# Fitting a minibinder to the helices of YtrA

A phenylalanine sits among threonines and leucines on one helix of YtrA, an HTH-type transcriptional repressor from Actinomycetota. Its ring was part of the site covered by a 65-residue minibinder with two helices.

Target sequence: MIHFTVSPSSGVPPYLQLVHQVEQAIRLGHLTRGDRLPTVKEVARMVAVNPNTVLKAYRELEHKGLAQGRPGRGTFVAAEAADPVPEARLRELQDSLAGWIRSARAAGLDADGMTGLFTAALTDTTSKGDDV

Starting binder: SSFRERMIQRFLDFVQAGLAELRARRRRRRAAGEDASLNEEDLAMLEQILWNGLLAMIEFRRENQ

Backbone model:
């Protein structure tokens, strides 16, 4: 069963944090089509948020085609990633990012400097590969 | 320009929200007279901020293919 977390201090609205965690779990294969999501009450209790926040998240997932409510039976994962990146590959990429961050700190960059440099590199890369 | 710009904006929206929290945490440490330099918790948070921003971009692309 998926275990949700919500950080009140993350700056991301709680309902989007929930949506992101489901998207991530699907992308990584931890959730697959037909898996049952916890009930709204269960999630609200688990992460200590208003049930309406969880409802908003579940509605967003339904709008995205990632979840589907079935009357009397609950809410189920409705889609799988169309072209999933293998979990091991994603882990390798995330490890590389962690290494980059440590190198940037060693070079004397603060968080704003790191983010600015990363965003500039991202913008340049997507500009050159503008067929995505 | 519109699709690429929307992809980058999705990344920026996630990152800016996360950075605001990181700045607030560092301000609290500074106000408490503590070392406000980037510590291991800050680096882990920054990694998650950037990583989640990239994942949001990837999902945006798939929703709009």
């Amino acid at each position: 069963m998926i275990h949700f977390t919500v950080s009140p201090s993350s700056g991301v609205p709680p309902y989007l944090q929930l949506v992101h965690q489901v998207e991530q779990a699907i992308r990584l294969g931890h959730l697959t089509r037909g898996d049952r999501l916890p009930t709204v009450k269960e999630v609200a209790r688990m992460v200590a948020v208003n049930p309406n926040t969880v409802l908003k998240a579940y509605r967003e997932l339904e709008h995205k085609g990632l979840a589907q409510g079935r009357p009397g039976r609950g809410t189920f994962v409705a889609a799988e990633a169309a072209d999933p990146v293998p979990e091991a590959r994603l882990r390798e990429l995330q490890d590389s990012l962690a290494g980059w961050i440590r190198s940037a700190r060693a070079a004397g960059l603060d968080a704003d400097g790191m983010t600015g440099l990363f965003t500039a590199a991202l913008t340049d890369t997507t500009s050159k590969g503008d067929d995505v | 320009s519109s699709f690429r710009e929307r992809m980058i904006q999705r990344f920026l929206d996630f990152v800016q929200a996360g950075l605001a929290e990181l700045r607030a945490r560092r301000r609290r440490r500074r106000a408490a007279g503590e070392d406000a330099s980037l510590n291991e918790e800050d680096l882990a948070m920054l990694e998650q901020i950037l990583w989640n921003g990239l994942l949001a971009m990837i999902e945006f692309r798939r929703e709009n293919q």

All structures and binding outcomes here were computed, and none was measured. Each mutant was made from the best design so far, the parent, and compared with it.

## Around target Phe118 and Ile101

With F11Q and E59Q installed, the binder was predicted to be far inferior. Its Phe11 had rested on target Phe118 and Leu122, while its Glu59 only grazed Arg27. The mutant could not be placed reliably. Trading a ring for a polar amide was a plausible cause, though the substitutions were not separated.

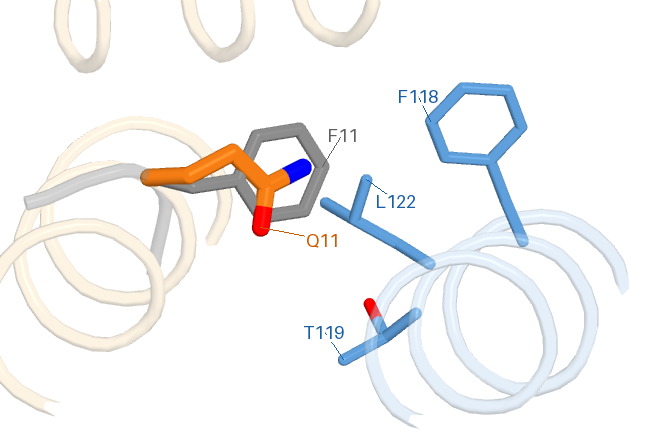
F11Q on the parent's pose, with the old side chain gray, the new one orange, and target Phe118, Thr119 and Leu122 blue. Dashes in these pictures mark polar contacts in a single prediction; some don't hold up in repeat predictions, and the text doesn't count them.

Against the parent, the F14Y and E47V mutant ranked higher for predicted binding. Binder position 14 made no stable contact either way. Val47 gave up glutamate's hydrogen bond to target Gln94, kept Ala98 and Ile101, and added Leu97; binder Trp51 also lost its hydrogen bond to Gln94. A nonpolar side chain may have suited this greasy patch better. Both substitutions were carried forward.

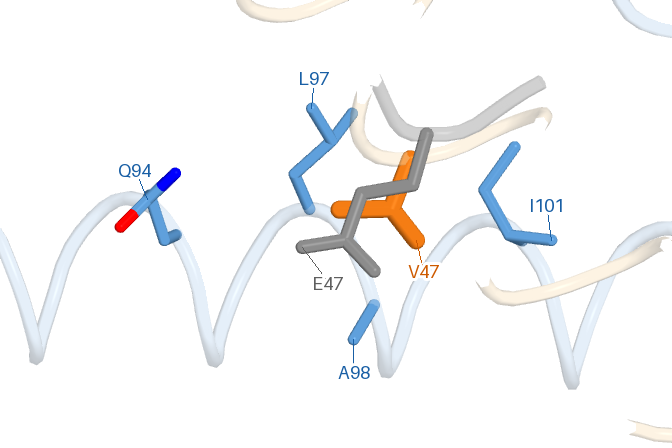
E47V beside target Gln94, Leu97, Ala98 and Ile101.

## Target Arg105 and the Ala82 loop

E40D with E59V was likely a wash for predicted binding, so the parent stayed. Binder Glu40 had formed salt bridges with target Arg102 and Arg105, and the shorter aspartate kept only the latter. In a shifted pose, Val59 gained packing and a backbone hydrogen bond with target Ala82. Gains and losses may have cancelled.

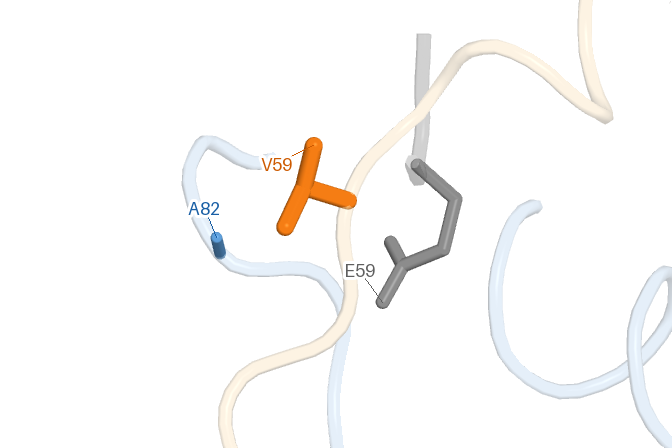
E59V near target Ala82, with the parent laid onto the new pose.

## The face around target Leu122

Taking on L12M and L54S brought a large predicted loss of binding. Binder Leu12 had touched target Thr119, and Leu54 had covered Phe118 and Leu122. No dependable complex emerged, perhaps because a small, polar serine could not cover that hydrophobic pair.

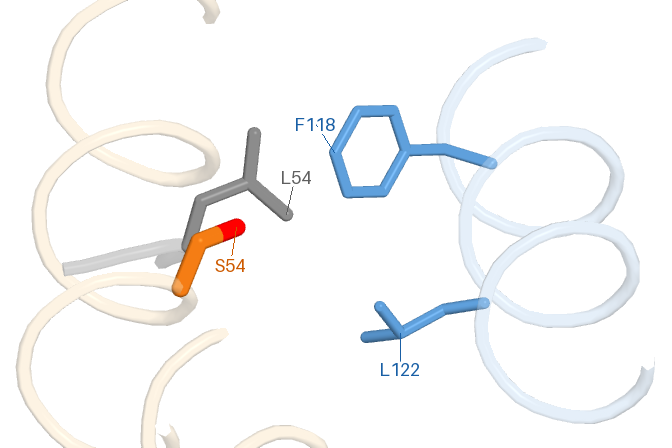
L54S beside target Phe118 and Leu122.

Introduced together, F11I and E40D severely impaired modelled binding. The parent's Phe11 had spanned target Phe118, Thr119 and Leu122, but the mutant's placement was uncertain. Since E40D had been tolerated in another pairing, suspicion fell on isoleucine, which is hydrophobic but lacks a ring's reach and flat face.

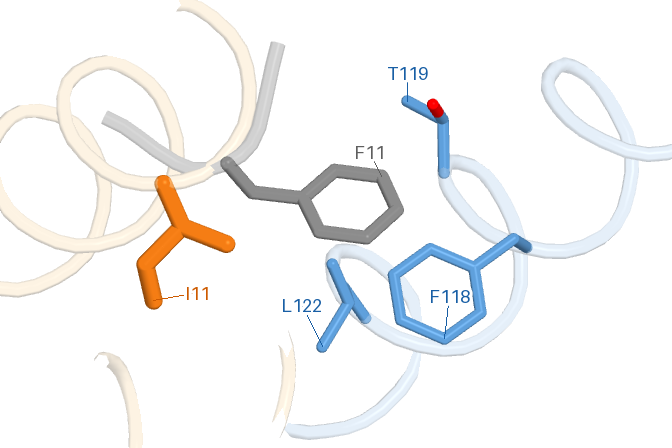
F11I beside target Phe118, Thr119 and Leu122.

Predicted binding after L12I and L54W was sharply reduced, with no trustworthy pose. Tryptophan may have been too bulky where binder Leu54 met target Phe118 and Leu122, although isoleucine's different branching beside target Thr119 could also have mattered.

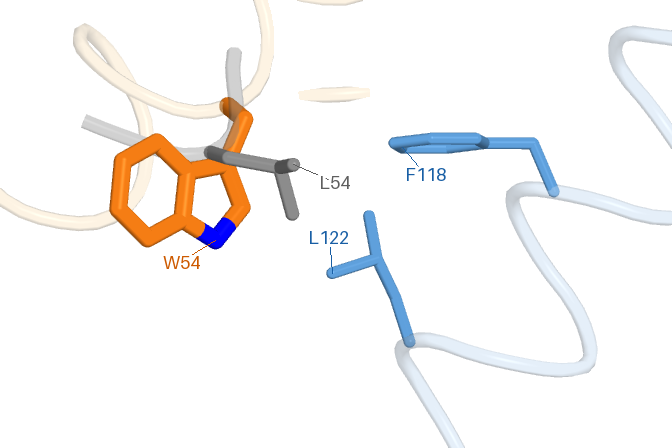
L54W beside target Phe118 and Leu122.

Y14Q and M57W made an inferior binder in the prediction. Binder position 14 still had no steady partner, and Trp57 lay against target Leu122 as methionine had. The pose moved, but these contacts did not explain the decline.

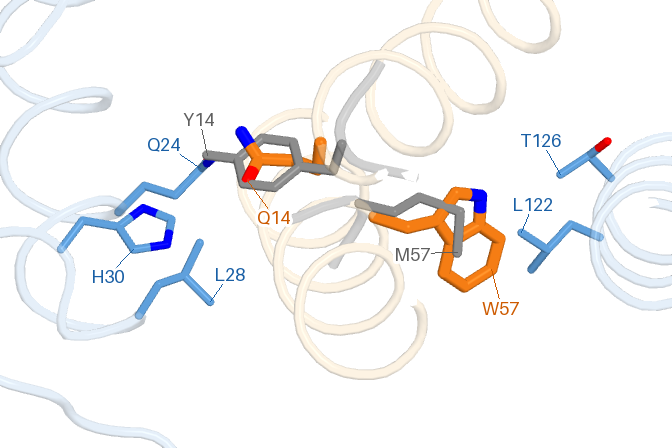
Y14Q and M57W with target Gln24, Leu28, His30, Leu122 and Thr126.

The I8N and A17H mutant ranked far below the parent for computed binding and found no convincing fit. Binder Ile8 had leaned on target Leu122, whereas Ala17 had no lasting contact, so lost hydrophobic packing at position 8 seemed the likelier cause.

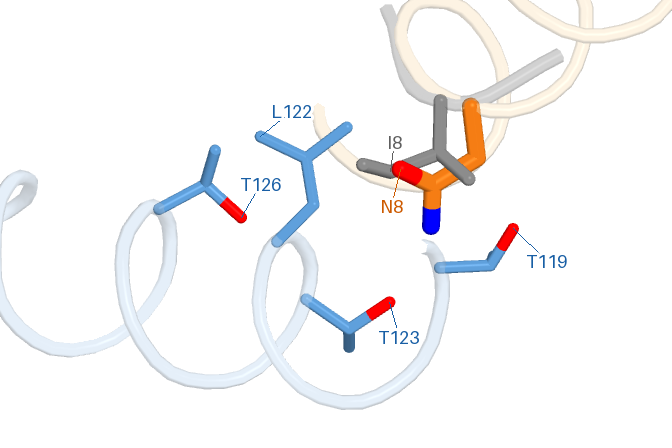
I8N on the parent's pose, near target Thr119, Leu122, Thr123 and Thr126.

F11Y with L46D was predicted to be a major setback, and the complex could not be modelled with confidence. Tyrosine added a hydroxyl to the ring lying on target Phe118, Thr119 and Leu122. Aspartate put a charge where binder Leu46 had met target Ala111. Burying either polar group without a partner could have been costly.

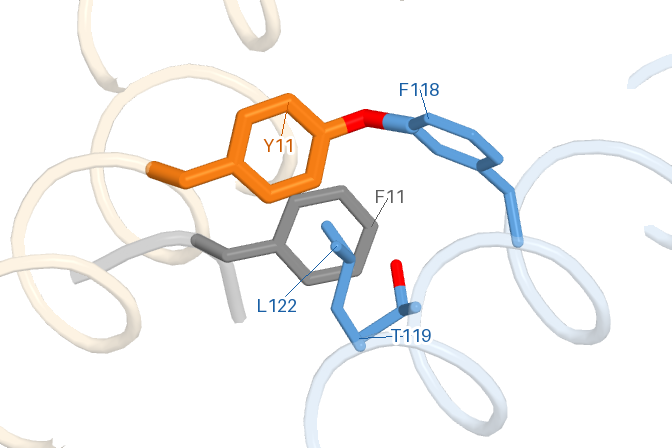
F11Y beside target Phe118, Thr119 and Leu122.

Adopting F11M and L50W led to a steep loss of computed binding and left no reliable pose. Methionine removed the binder's ring from target Phe118, while tryptophan may have crowded the space Leu50 had filled against target Leu97 and Phe118.

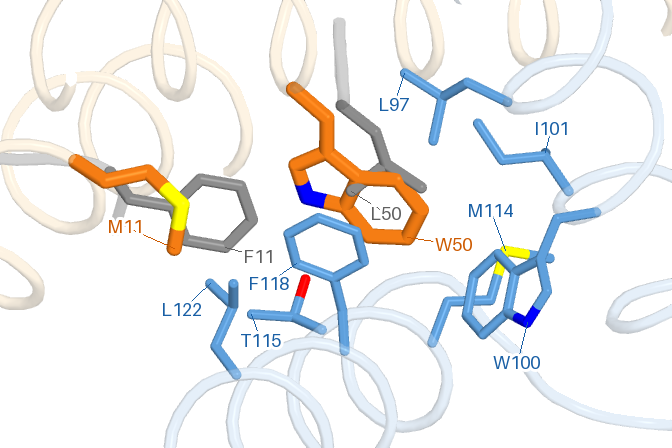
L50W and F11M among target residues including Leu97, Ile101, Phe118 and Leu122.

Introduced together, F11Y and D13E improved predicted binding. Binder Tyr11 no longer packed against target Phe118, but kept Thr119 and Leu122 and gained a hydrogen bond to Thr119. Binder Leu50 also reached target Thr115, while Ile8, Leu12 and Leu43 lost some packing.

Position 13 made no steady contact, so the new hydrogen bond was the more plausible benefit. The result also pointed to L46D as the trouble in the earlier tyrosine mutant. This design became the parent.

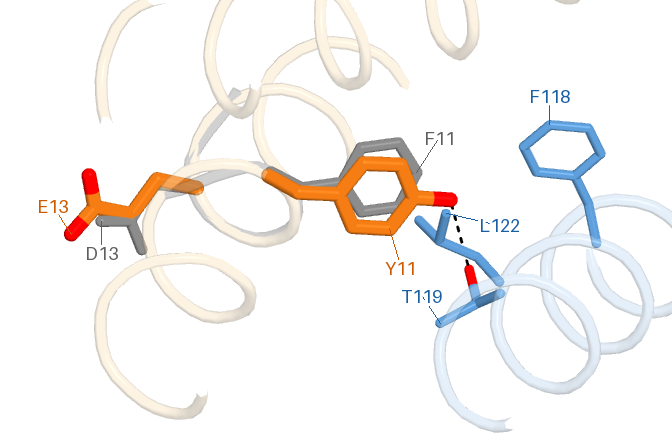
F11Y and D13E with target Phe118, Thr119 and Leu122.

## The flanks at target Asp110 and Arg27

Expected binding after R25L and L38M was reduced. Binder position 25 had no steady partner before or after. In the binder's connecting loop, Met38 kept a backbone hydrogen bond to target Arg105 but exchanged leucine's packing on Arg105 and Asp110 for Ala111. The pose shifted, and the flexible methionine may have seated the loop less well.

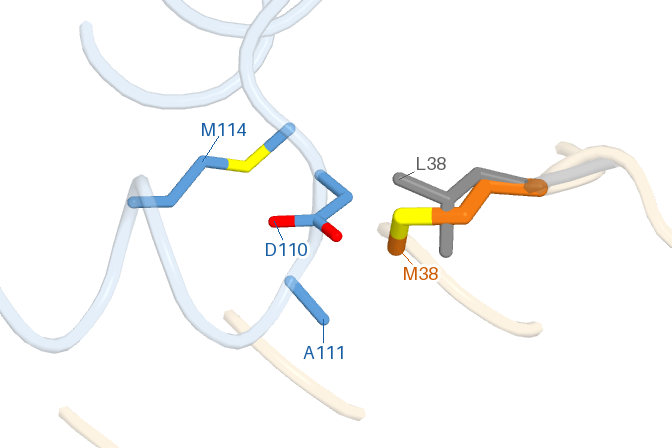
L38M near target Asp110, Ala111 and Met114.

With E41M and L55Y installed, the binder was predicted to be weaker. Its position 41 formed no stable contact, while Tyr55 settled against target Arg27, which leucine had only brushed. The pose moved, and the added contact offered no explanation for the loss.

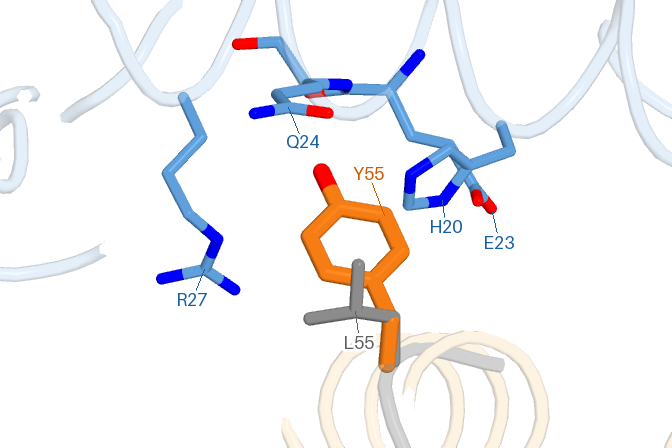
L55Y near target His20, Glu23, Gln24 and Arg27.

Compared with the parent, the L38S and L43E mutant ranked far lower for modelled binding. Binder Ser38 lost the hold on target Arg105 and Asp110. Glu43 formed a salt bridge with target Arg105 but surrendered leucine's packing there and on Ile101. In the shifted pose, the new charge pair apparently could not make up for both leucines.

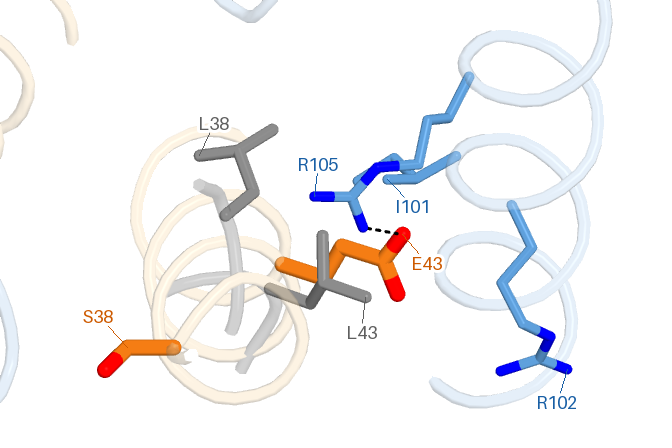
L43E and L38S with target Ile101, Arg102 and Arg105.

## Along the target from Ala82 to Arg105

I8L with W51L was a large predicted setback. Binder position 8 switched from target Thr123 to Leu122. Binder Trp51 had stretched across target Leu90, Leu93, Gln94 and Leu97, and the smaller leucine missed Leu93. Thinner coverage may have hurt, although I8L could have contributed.

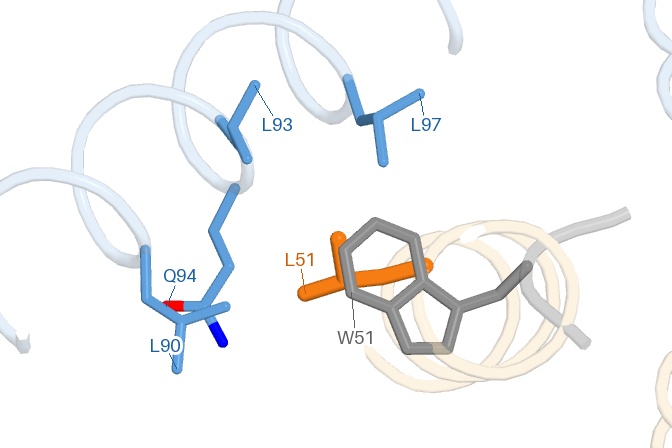
W51L beside target Leu90, Leu93, Gln94 and Leu97.

Taking on E59Q alone improved computed binding, and this mutant became the parent. Binder Glu59 had lacked a steady partner, whereas Gln59 made a backbone-to-backbone hydrogen bond with target Ala82. As the pose shifted, binder Tyr14 gained a hydrogen bond to target Glu23 and packing on Gln24, while Val47 left target Leu97 and Met57 left Leu122.

Because the Ala82 bond used no side-chain atoms, removing the charge may have helped indirectly, by letting the loop settle. In hindsight, F11Q probably caused the first mutant's decline.

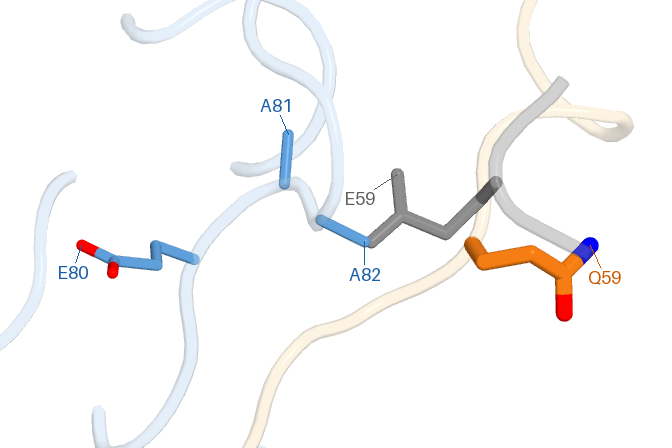
E59Q beside target Glu80, Ala81 and Ala82.

Introduced into this parent, L43R greatly impaired predicted binding and left no credible pose. Binder Leu43 had nestled against target Ile101 and Arg105. Arginine probably disrupted that packing while bringing positive charges together.

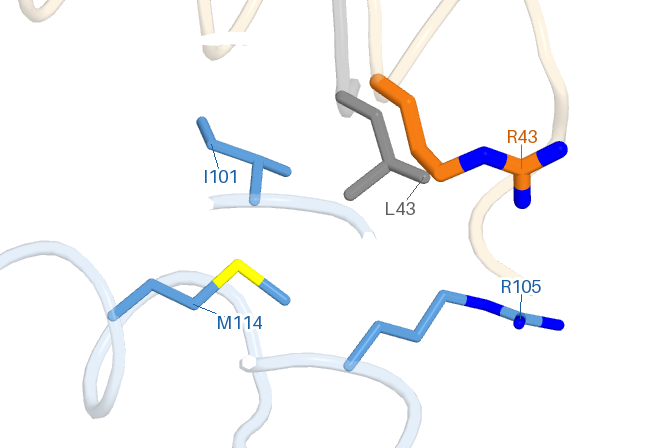
L43R beside target Ile101, Arg105 and Met114.

## The whole interface

The best design was the E59Q mutant, which also carried F11Y, D13E, F14Y and E47V. Its predicted binding was far better than the starting binder's, and its interface was modelled confidently.

Final binder: SSFRERMIQRYLEYVQAGLAELRARRRRRRAAGEDASLNEEDLAMLVQILWNGLLAMIQFRRENQ

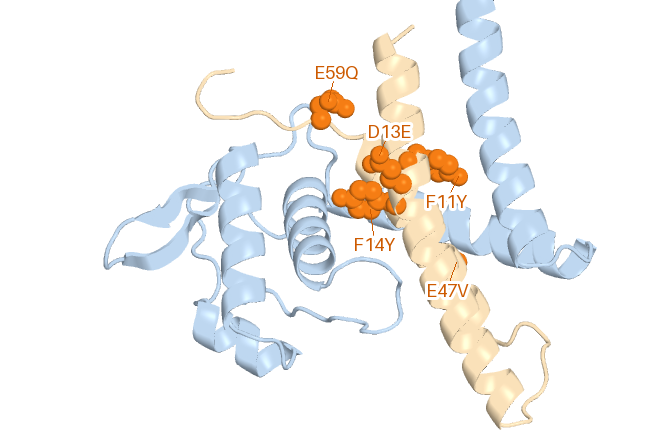
The final complex, with the target pale blue, the binder pale orange and side chains changed from the start as orange spheres.

The predictions favored a hydrophobic core with closely matched shapes. At binder position 11, that meant an aromatic ring over target Phe118 and Leu122, with tyrosine also bonding to Thr119. The best design kept Leu50 and Leu54 against target Phe118, Trp51 across the Leu90 to Leu97 patch, and a small nonpolar Val47 on target Ala98 and Ile101. Binder leucines 38, 43 and 46 covered the target stretch from Ile101 to Ala111. At the rim, neutral Gln59 was preferred to glutamate beside target Ala82.

The predictions disfavored charge at binder positions 43 and 46, losing the ring at 11, shrinking 51, polar residues at 8, 38 or 54, and tryptophan at 50 or 54. Only positions 43 and 59 were changed alone, so the other preferences remain inferences from paired substitutions.